Mutational analysis of a nanobody against a bacterial alpha/beta hydrolase fold protein

An aspartate on a helix, met by three binder arginines, marked the site where the starting nanobody (VHH) sat on its target, a bacterial alpha/beta hydrolase fold-containing protein. All structures and binding effects described here were computed, and none was tested experimentally.

Target sequence: MAGHSLGGAIVQCLALRSPEWLTRIILVGTGARLRVAPAILDGLSCDPLPSVSDTSFKSAINIICDYAFGPSASPSLIQAAIEDFLKNRPEVFHGDYLACDQFDIMENIGQIRFPTLIISGAADTLTPVKYSEYLYTHIPEAEMSVIEEGGHMMGLEKPEEFTEKIKSFLFRNLQQ

Starting nanobody: EVQLVESGGGLVQAGGSLRLSCVASGITISDRVIAWYRQPPGNERDWVATIGRVSLYYADSVKGRFTVSRDNAKNTLYLQMNSLEPEDTATYYCWDRRSAIWGQGTLVTVSS

The predicted pose of the binder on its target:
């Protein structure tokens, strides 16, 4: 099972329950504790009235995408991501970011018993490499891969390198 | 209005040096992710270098030869280009990530 960012938090919570169907996990651009910059939360916490929230939501999405991509991400890739994020309702995005800000299982993370691949972007400023380093040092069967110059959206930015890291992990475990 | 204006391009011999400037107005560059791109004649724009929030980043083709910096008092970015090669011939652009604004570009020609 694989999870990115908030999805990575969900995967960690599921792994702590040790379900019989789960055999291994992949954690991408995440951490055992997530925090959201106040400027992003403020931009997403708009009044539910649409006329006030549209400018604030667009500004928050621009800030998120400004932080989410590594240094060599093309302008067209970033613009496509902005357009996709703007299709979401502001209250859904706000709820997701509040959930990130409240998530903390740092004390329990060592109870995860599954083979775990941790993938981090060295240029990720939303979930810095230190978040993945904490996962790596505290999950007993963890391995960590870092995508140099990769940001938070490392699967989009560096798709071939990202895919190869996942394939290497999955293929090795299948040979067991 | 956000504007970026590049300057300092010109003709230079292989092995020579140039310093490009990108003067910003309508924004303050101190907290911005700003990148240099280049467009060789007849080709797409290629990433050159980025002044990021945590570090400086360079394309492999320019590492060790090019240096980015900023002067916040002048609201200006610089691209110092050393050991220039004919393959560095291009129009050079600065790009502000947050505004998505491009400069008009400055032409660099490196003769062999």
């Amino acid at each position: 099972m694989a999870g990115h960012s908030l999805g990575g938090a969900i995967v960690q919570c599921l792994a702590l329950r040790s379900p019989e169907w789960l055999t291994r996990i992949i954690l991408v651009g995440t951490g055992a504790r997530l925090r959201v910059a106040p400027a992003i939360l403020d931009g997403l916490s708009c009044d539910p009235l649409p006329s006030v929230s549209d400018t604030s939501f667009k500004s928050a999405i621009n800030i998120i995408c400004d932080y989410a991509f590594g240094p060599s991400a093309s302008p067209s890739l970033i613009q496509a991501a902005i357009e996709d994020f703007l299709k979401n309702r502001p209250e859904v995005f706000h709820g997701d970011y509040l959930a990130c800000d409240q998530f903390d299982i740092m004390e329990n993370i060592g109870q995860i018993r599954f083979p775990t691949l941790i993938i981090s972007g060295a240029a990720d400023t939303l979930t810095p490499v230190k978040y993945s380093e904490y996962l790596y040092t505290h999950i007993p069967e963890a391995e960590m891969s870092v995508i140099e110059e990769g940001g938070h959206m490392m699967g989009l930015e560096k798709p071939e390198e990202f895919t190869e890291k996942i394939k290497s992990f999955l293929f090795r475990n299948l040979q067991q | 209005e956000v504007q970026l204006v590049e300057s300092g391009g010109g003709l230079v011999q292989a092995g020579g040096s140039l310093r490009l400037s990108c003067v910003a107005s309508g924004i303050t560059i101190s907290d911005r992710v700003i990148a240099w791109y280049r467009q060789p004649p007849g080709n797409e724009r290629d990433w050159v270098a980025t002044i990021g929030r945590v570090s400086l980043y360079y394309a492999d083709s320019v590492k060790g030869r090019f240096t980015v910096s900023r002067d916040n008092a002048k609201n200006t970015l610089y691209l110092q280009m050393n050991s220039l090669e004919p393959e560095d011939t291009a129009t050079y652009y600065c790009w502000d990530r947050r505004s998505a604004i491009w400069g008009q570009g400055t032409l660099v020609t490196v003769s062999s």

Numbering ran sequentially along each chain, without an antibody scheme. The aspartate, target D66, formed salt bridges with binder R53 and R98, while binder R97 hydrogen-bonded to its backbone. In the adjoining loop, target P71 lay against binder W47, T50 and Y57. Further along, target P75 met binder Y37, W95 and W102. Each round introduced one binder mutation into the baseline, the best design up to that point.

Round 1. Computationally, the binder carrying R97L bound far less favorably than the baseline. In CDR3, R97 had hydrogen-bonded to the backbone of target D66, F69 and G70 and rested against D66, F69 and I78. The variant could not be placed reliably on the target. A leucine side chain donates no hydrogen bonds, which may explain the loss.

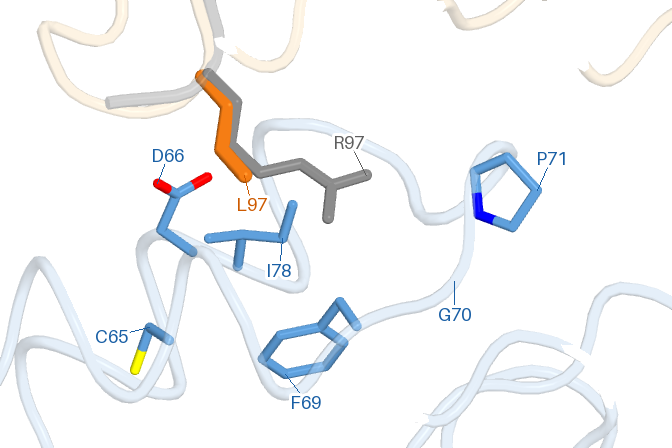
R97L overlaid on the earlier pose near target D66, F69 and G70, with the old side chain gray, the new one orange and target residues blue. In every panel, a dashed line is a polar contact in that particular model; the discussion ignores those that don't recur across predictions.

Round 2. When R97K was introduced into the baseline, predicted binding was greatly weakened. Lysine kept the positive charge but replaced the branched guanidinium group, suited to bridging target D66, F69 and G70, with a single amine. No dependable binding geometry emerged, suggesting that charge alone was insufficient in this sequence background.

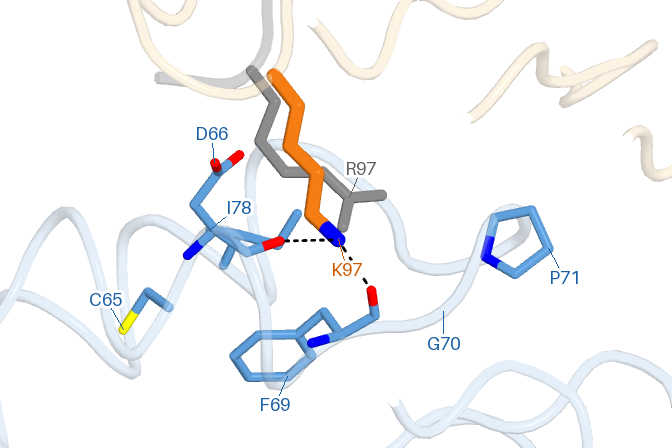
R97K beside target D66, F69, G70 and I78.

Round 3. Variant R97W was predicted to lower affinity sharply. Its position on the target was uncertain, so its contacts could not be assigned. The rigid, uncharged indole was probably a poor substitute for a flexible chain that delivered hydrogen-bond donors to the target backbone.

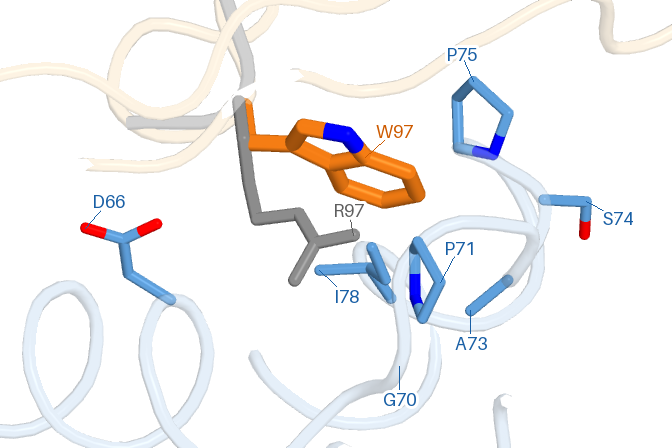
R97W overlaid on the earlier pose, with target D66, G70, P75 and I78.

Round 4. In the models, V33Y appeared to compromise binding, though less severely than the preceding mutations. This CDR1 valine had only grazed target D66, and the tyrosine variant gave no trustworthy complex. The larger ring may have crowded the groups around the aspartate, but the contacts did not establish a cause.

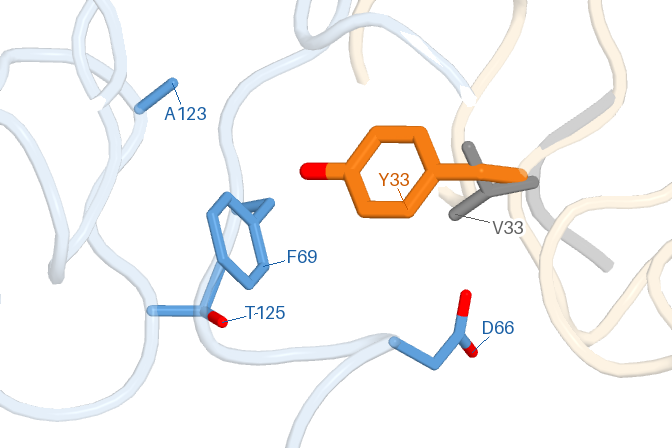
V33Y with target D66, F69, A123 and T125.

Round 5. Y57I was flagged computationally as probably much looser than the baseline. The CDR2 tyrosine had lain against target P71 and A123, whereas the isoleucine variant had no well-defined placement. Aromatic faces pair well with proline rings, and a shorter, branched side chain may have failed to reproduce that fit.

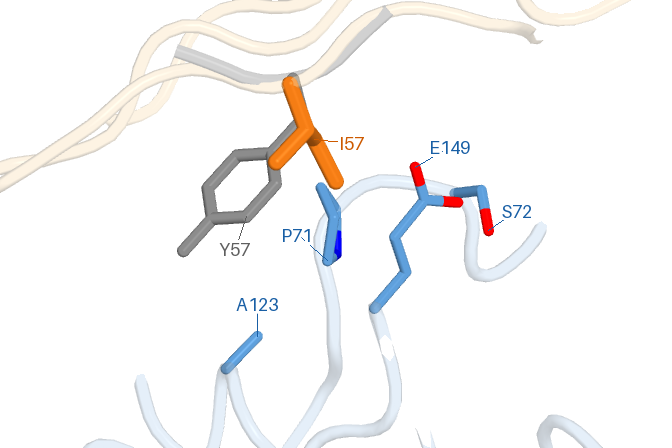
Y57I superimposed on the earlier pose near target P71 and A123.

Round 6. The binder carrying R97N was computed to bind far less favorably than the baseline. No reliable arrangement was found for the complex. Asparagine can donate hydrogen bonds, but it is neutral and was probably too short to reach the backbone of target D66 and F69.

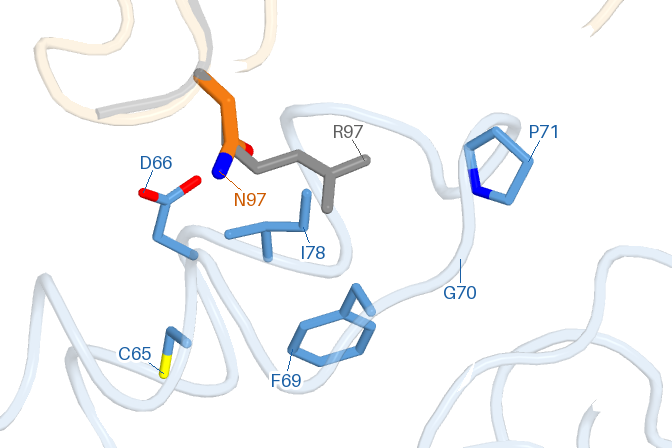
R97N superimposed on the earlier pose near target D66, F69 and G70.

Round 7. When S55G was introduced, predicted binding improved, and the variant became the baseline. Neither serine nor glycine at this CDR2 position made a persistent contact with the target, so contacts did not explain the gain. Glycine tolerates backbone angles that other residues disfavor and may have eased the loop bearing binder R53 and Y57 into a better shape.

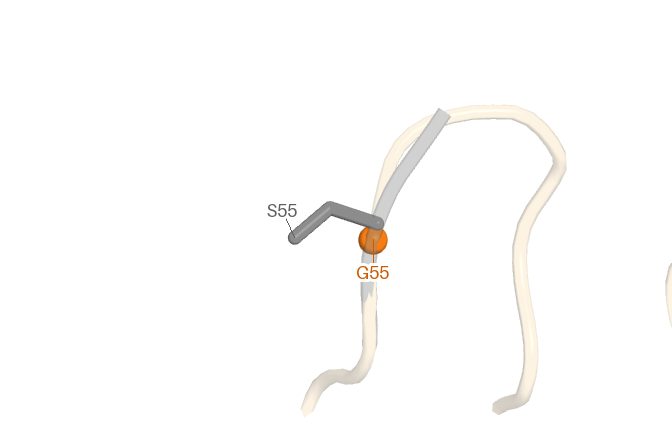
S55G, with no target residue near enough to be drawn.

Round 8. Variant R98P was predicted to be strongly affinity-lowering relative to the S55G baseline. In CDR3, R98 had leaned on target D66 and formed a salt bridge with it; the proline variant could not be positioned with confidence. Proline removed the charge and constrained the backbone, and either effect could have contributed.

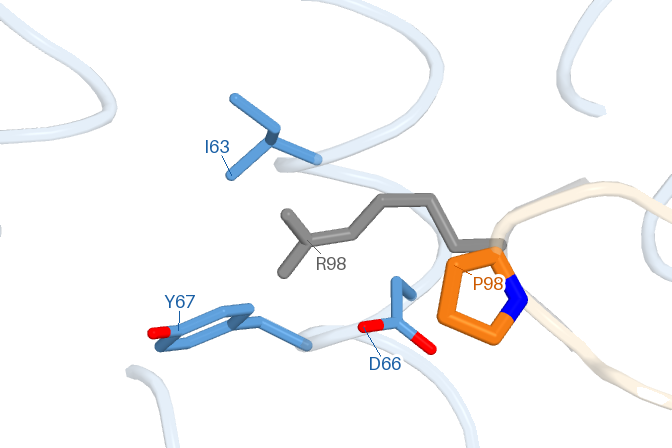
R98P beside target I63, D66 and Y67.

Round 9. Modeled again, now in the S55G background, R97K appeared to boost binding, making S55G/R97K the baseline. K97 kept the hydrogen bonds to the backbone of target D66 and F69 and the packing against D66, F69 and I78, but lacked the bond to G70. These contacts did not account for the improvement. Only S55G distinguished this variant from that of round 2, so the computed effect of lysine seemed to depend on a residue in another loop.

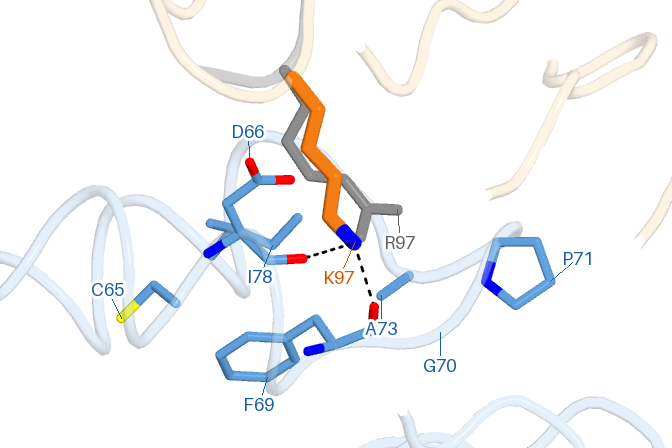
R97K with target D66, F69, G70, A73 and I78.

Round 10. The prediction flagged T50G as probably far looser than the baseline. This CDR2 threonine had both touched target P71 and hydrogen-bonded to its backbone. With glycine, the binding geometry was unresolved, plausibly because no side chain remained to support the target loop.

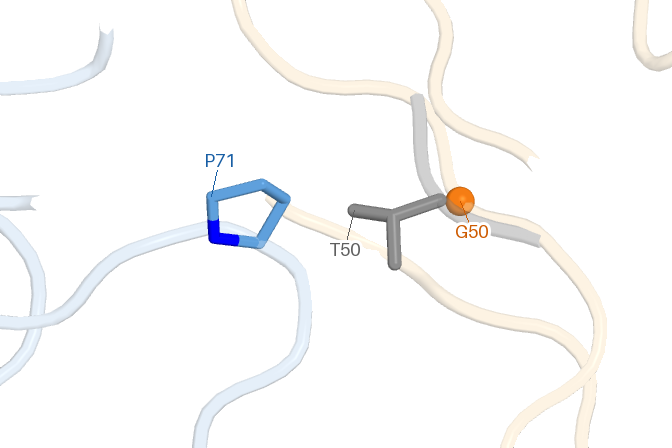
T50G overlaid on the earlier pose beside target P71.

Round 11. Computationally, the binder carrying K97S bound much less favorably than the baseline. Lysine had reached the backbone of target D66 and F69 while lying against I78, and the serine variant yielded no convincing complex. As with asparagine, a small polar group seemed unable to replace a long, positively charged one.

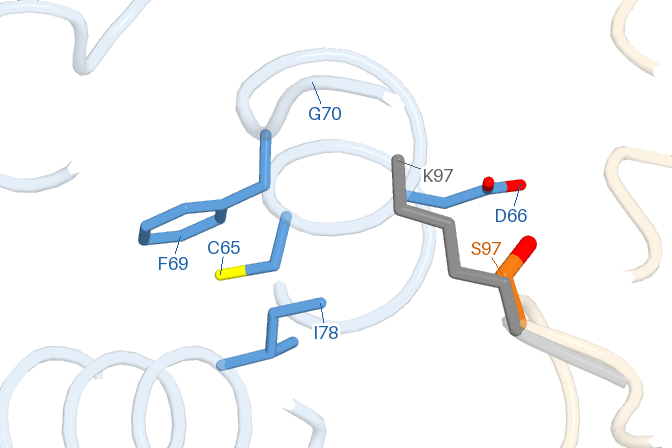
K97S overlaid on the earlier pose near target D66, F69 and I78.

Round 12. When Y57R was introduced into the baseline, modeled binding was greatly weakened. By this stage, binder Y57 packed against target P71 alone. Although the acidic target residue E149 lay nearby, arginine produced no reliable placement, consistent with a preference for an aromatic ring beside the proline.

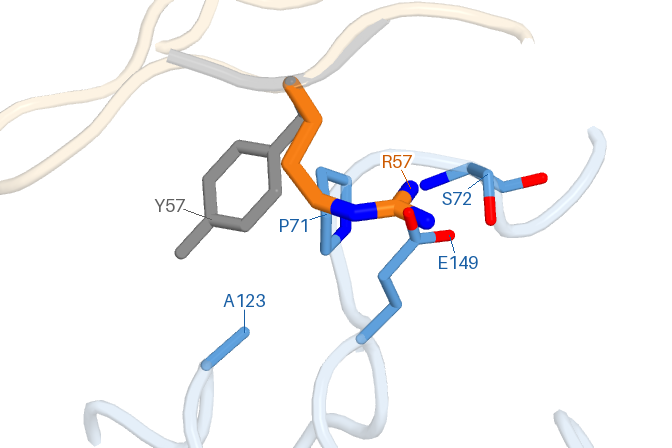
Y57R superimposed on the earlier pose, with target P71, A123 and E149.

Round 13. Variant V54T was predicted to be affinity-enhancing and was carried forward, giving the baseline V54T/S55G/R97K. The CDR2 valine had only brushed target T125, whereas threonine settled against target A123. The two side chains are similar in shape, and exchanging a methyl for a hydroxyl may have suited this partly polar target loop, although no new hydrogen bond was seen.

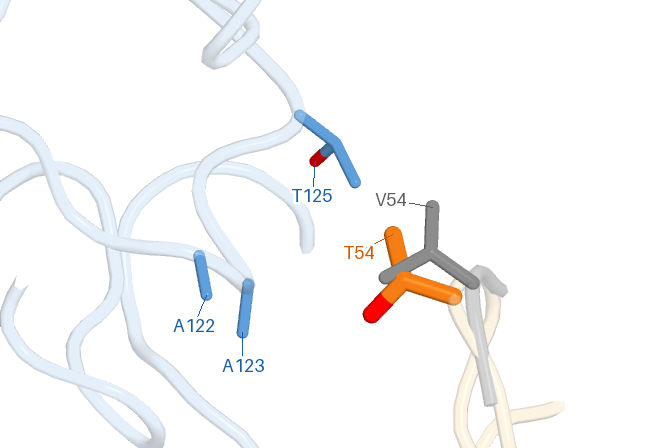
V54T beside target A122, A123 and T125.

Round 14. In the models, R53K appeared to compromise binding severely. Like the CDR2 arginine it replaced, lysine formed a salt bridge with target D66 and packed against Y67 and T125. Binder K63 even gained a salt bridge with target E149, so the contacts did not explain the loss. The flat guanidinium group may have offered a better fit among the same partners.

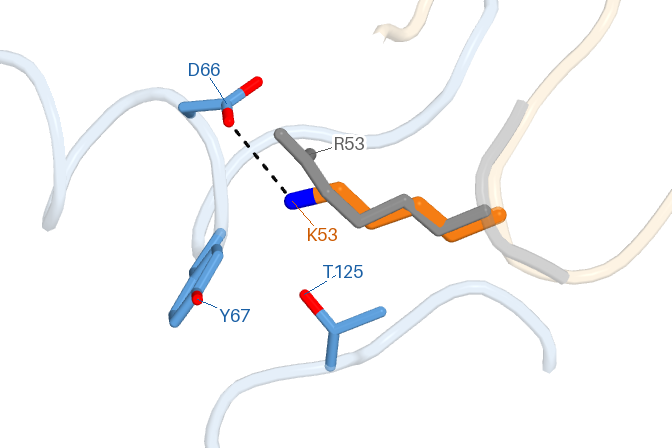
R53K with target D66, Y67 and T125.

Round 15. Y57S was flagged by the computation as probably much looser than the baseline. In this background, tyrosine spanned target P71 and E149, while serine retained only the P71 contact. Together with the isoleucine and arginine results, this suggested that the broad ring supplied a surface that neither a hydroxyl nor other bulky groups could match.

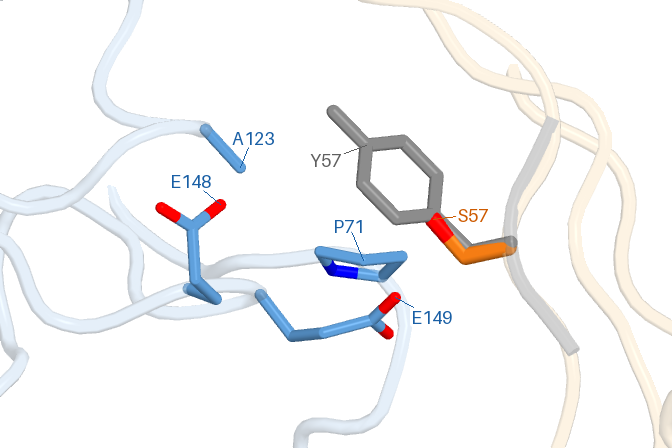
Y57S near target P71, A123, E148 and E149.

Round 16. The binder carrying R98W was computed to bind far less favorably than the baseline. R98 had rested against target I63 and D66 and paired with the charge of D66, whereas the tryptophan variant had no dependable position. Proline and tryptophan differ greatly in shape but are both neutral, pointing to the missing salt bridge as a likely shared cause.

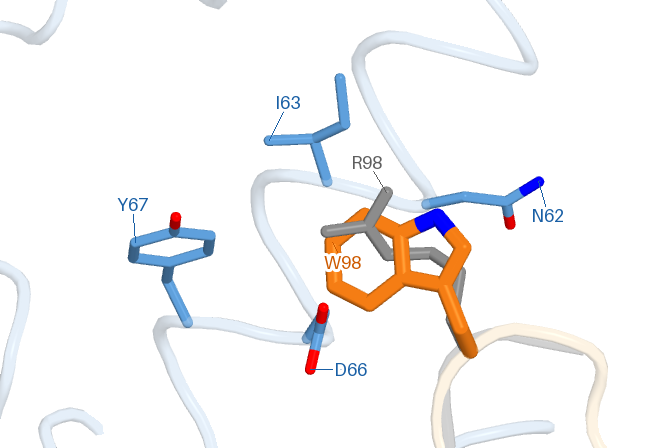
R98W overlaid on the earlier pose near target I63, D66 and Y67.

The best design overall was V54T/S55G/R97K. It was predicted to bind far better than the starting nanobody, with moderate confidence in the modeled interface.

Final nanobody: EVQLVESGGGLVQAGGSLRLSCVASGITISDRVIAWYRQPPGNERDWVATIGRTGLYYADSVKGRFTVSRDNAKNTLYLQMNSLEPEDTATYYCWDKRSAIWGQGTLVTVSS

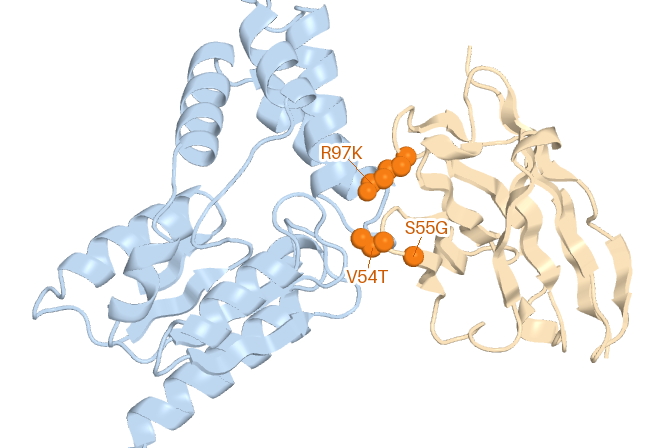
The final complex, with the target pale blue, the binder pale orange and the side chains that differ from the start as orange spheres.

The predictions favored a binder that surrounded target D66 with long, positively charged side chains. Binder R53 and R98 supplied the salt bridges, while position 97 donated hydrogen bonds to the backbone of target D66 and F69. Arginine and lysine were not freely interchangeable: arginine was preferred at 53, and lysine was preferred at 97 only once G55 was present.

Around the two target prolines, the favored designs presented mainly aromatic surfaces. Binder Y57, W47 and T50 enclosed target P71, with the latter two also hydrogen-bonding to its backbone, and binder Y37, W95 and W102 covered target P75. Of these, only T50 and Y57 were mutated, so the case for the others rested on modeled contacts alone. At the edge of the interface, the models preferred threonine at binder position 54 and glycine at 55. They argued against neutral replacements at 97 or 98, removing the ring at 57 or the side chain at 50, and enlarging V33 to tyrosine.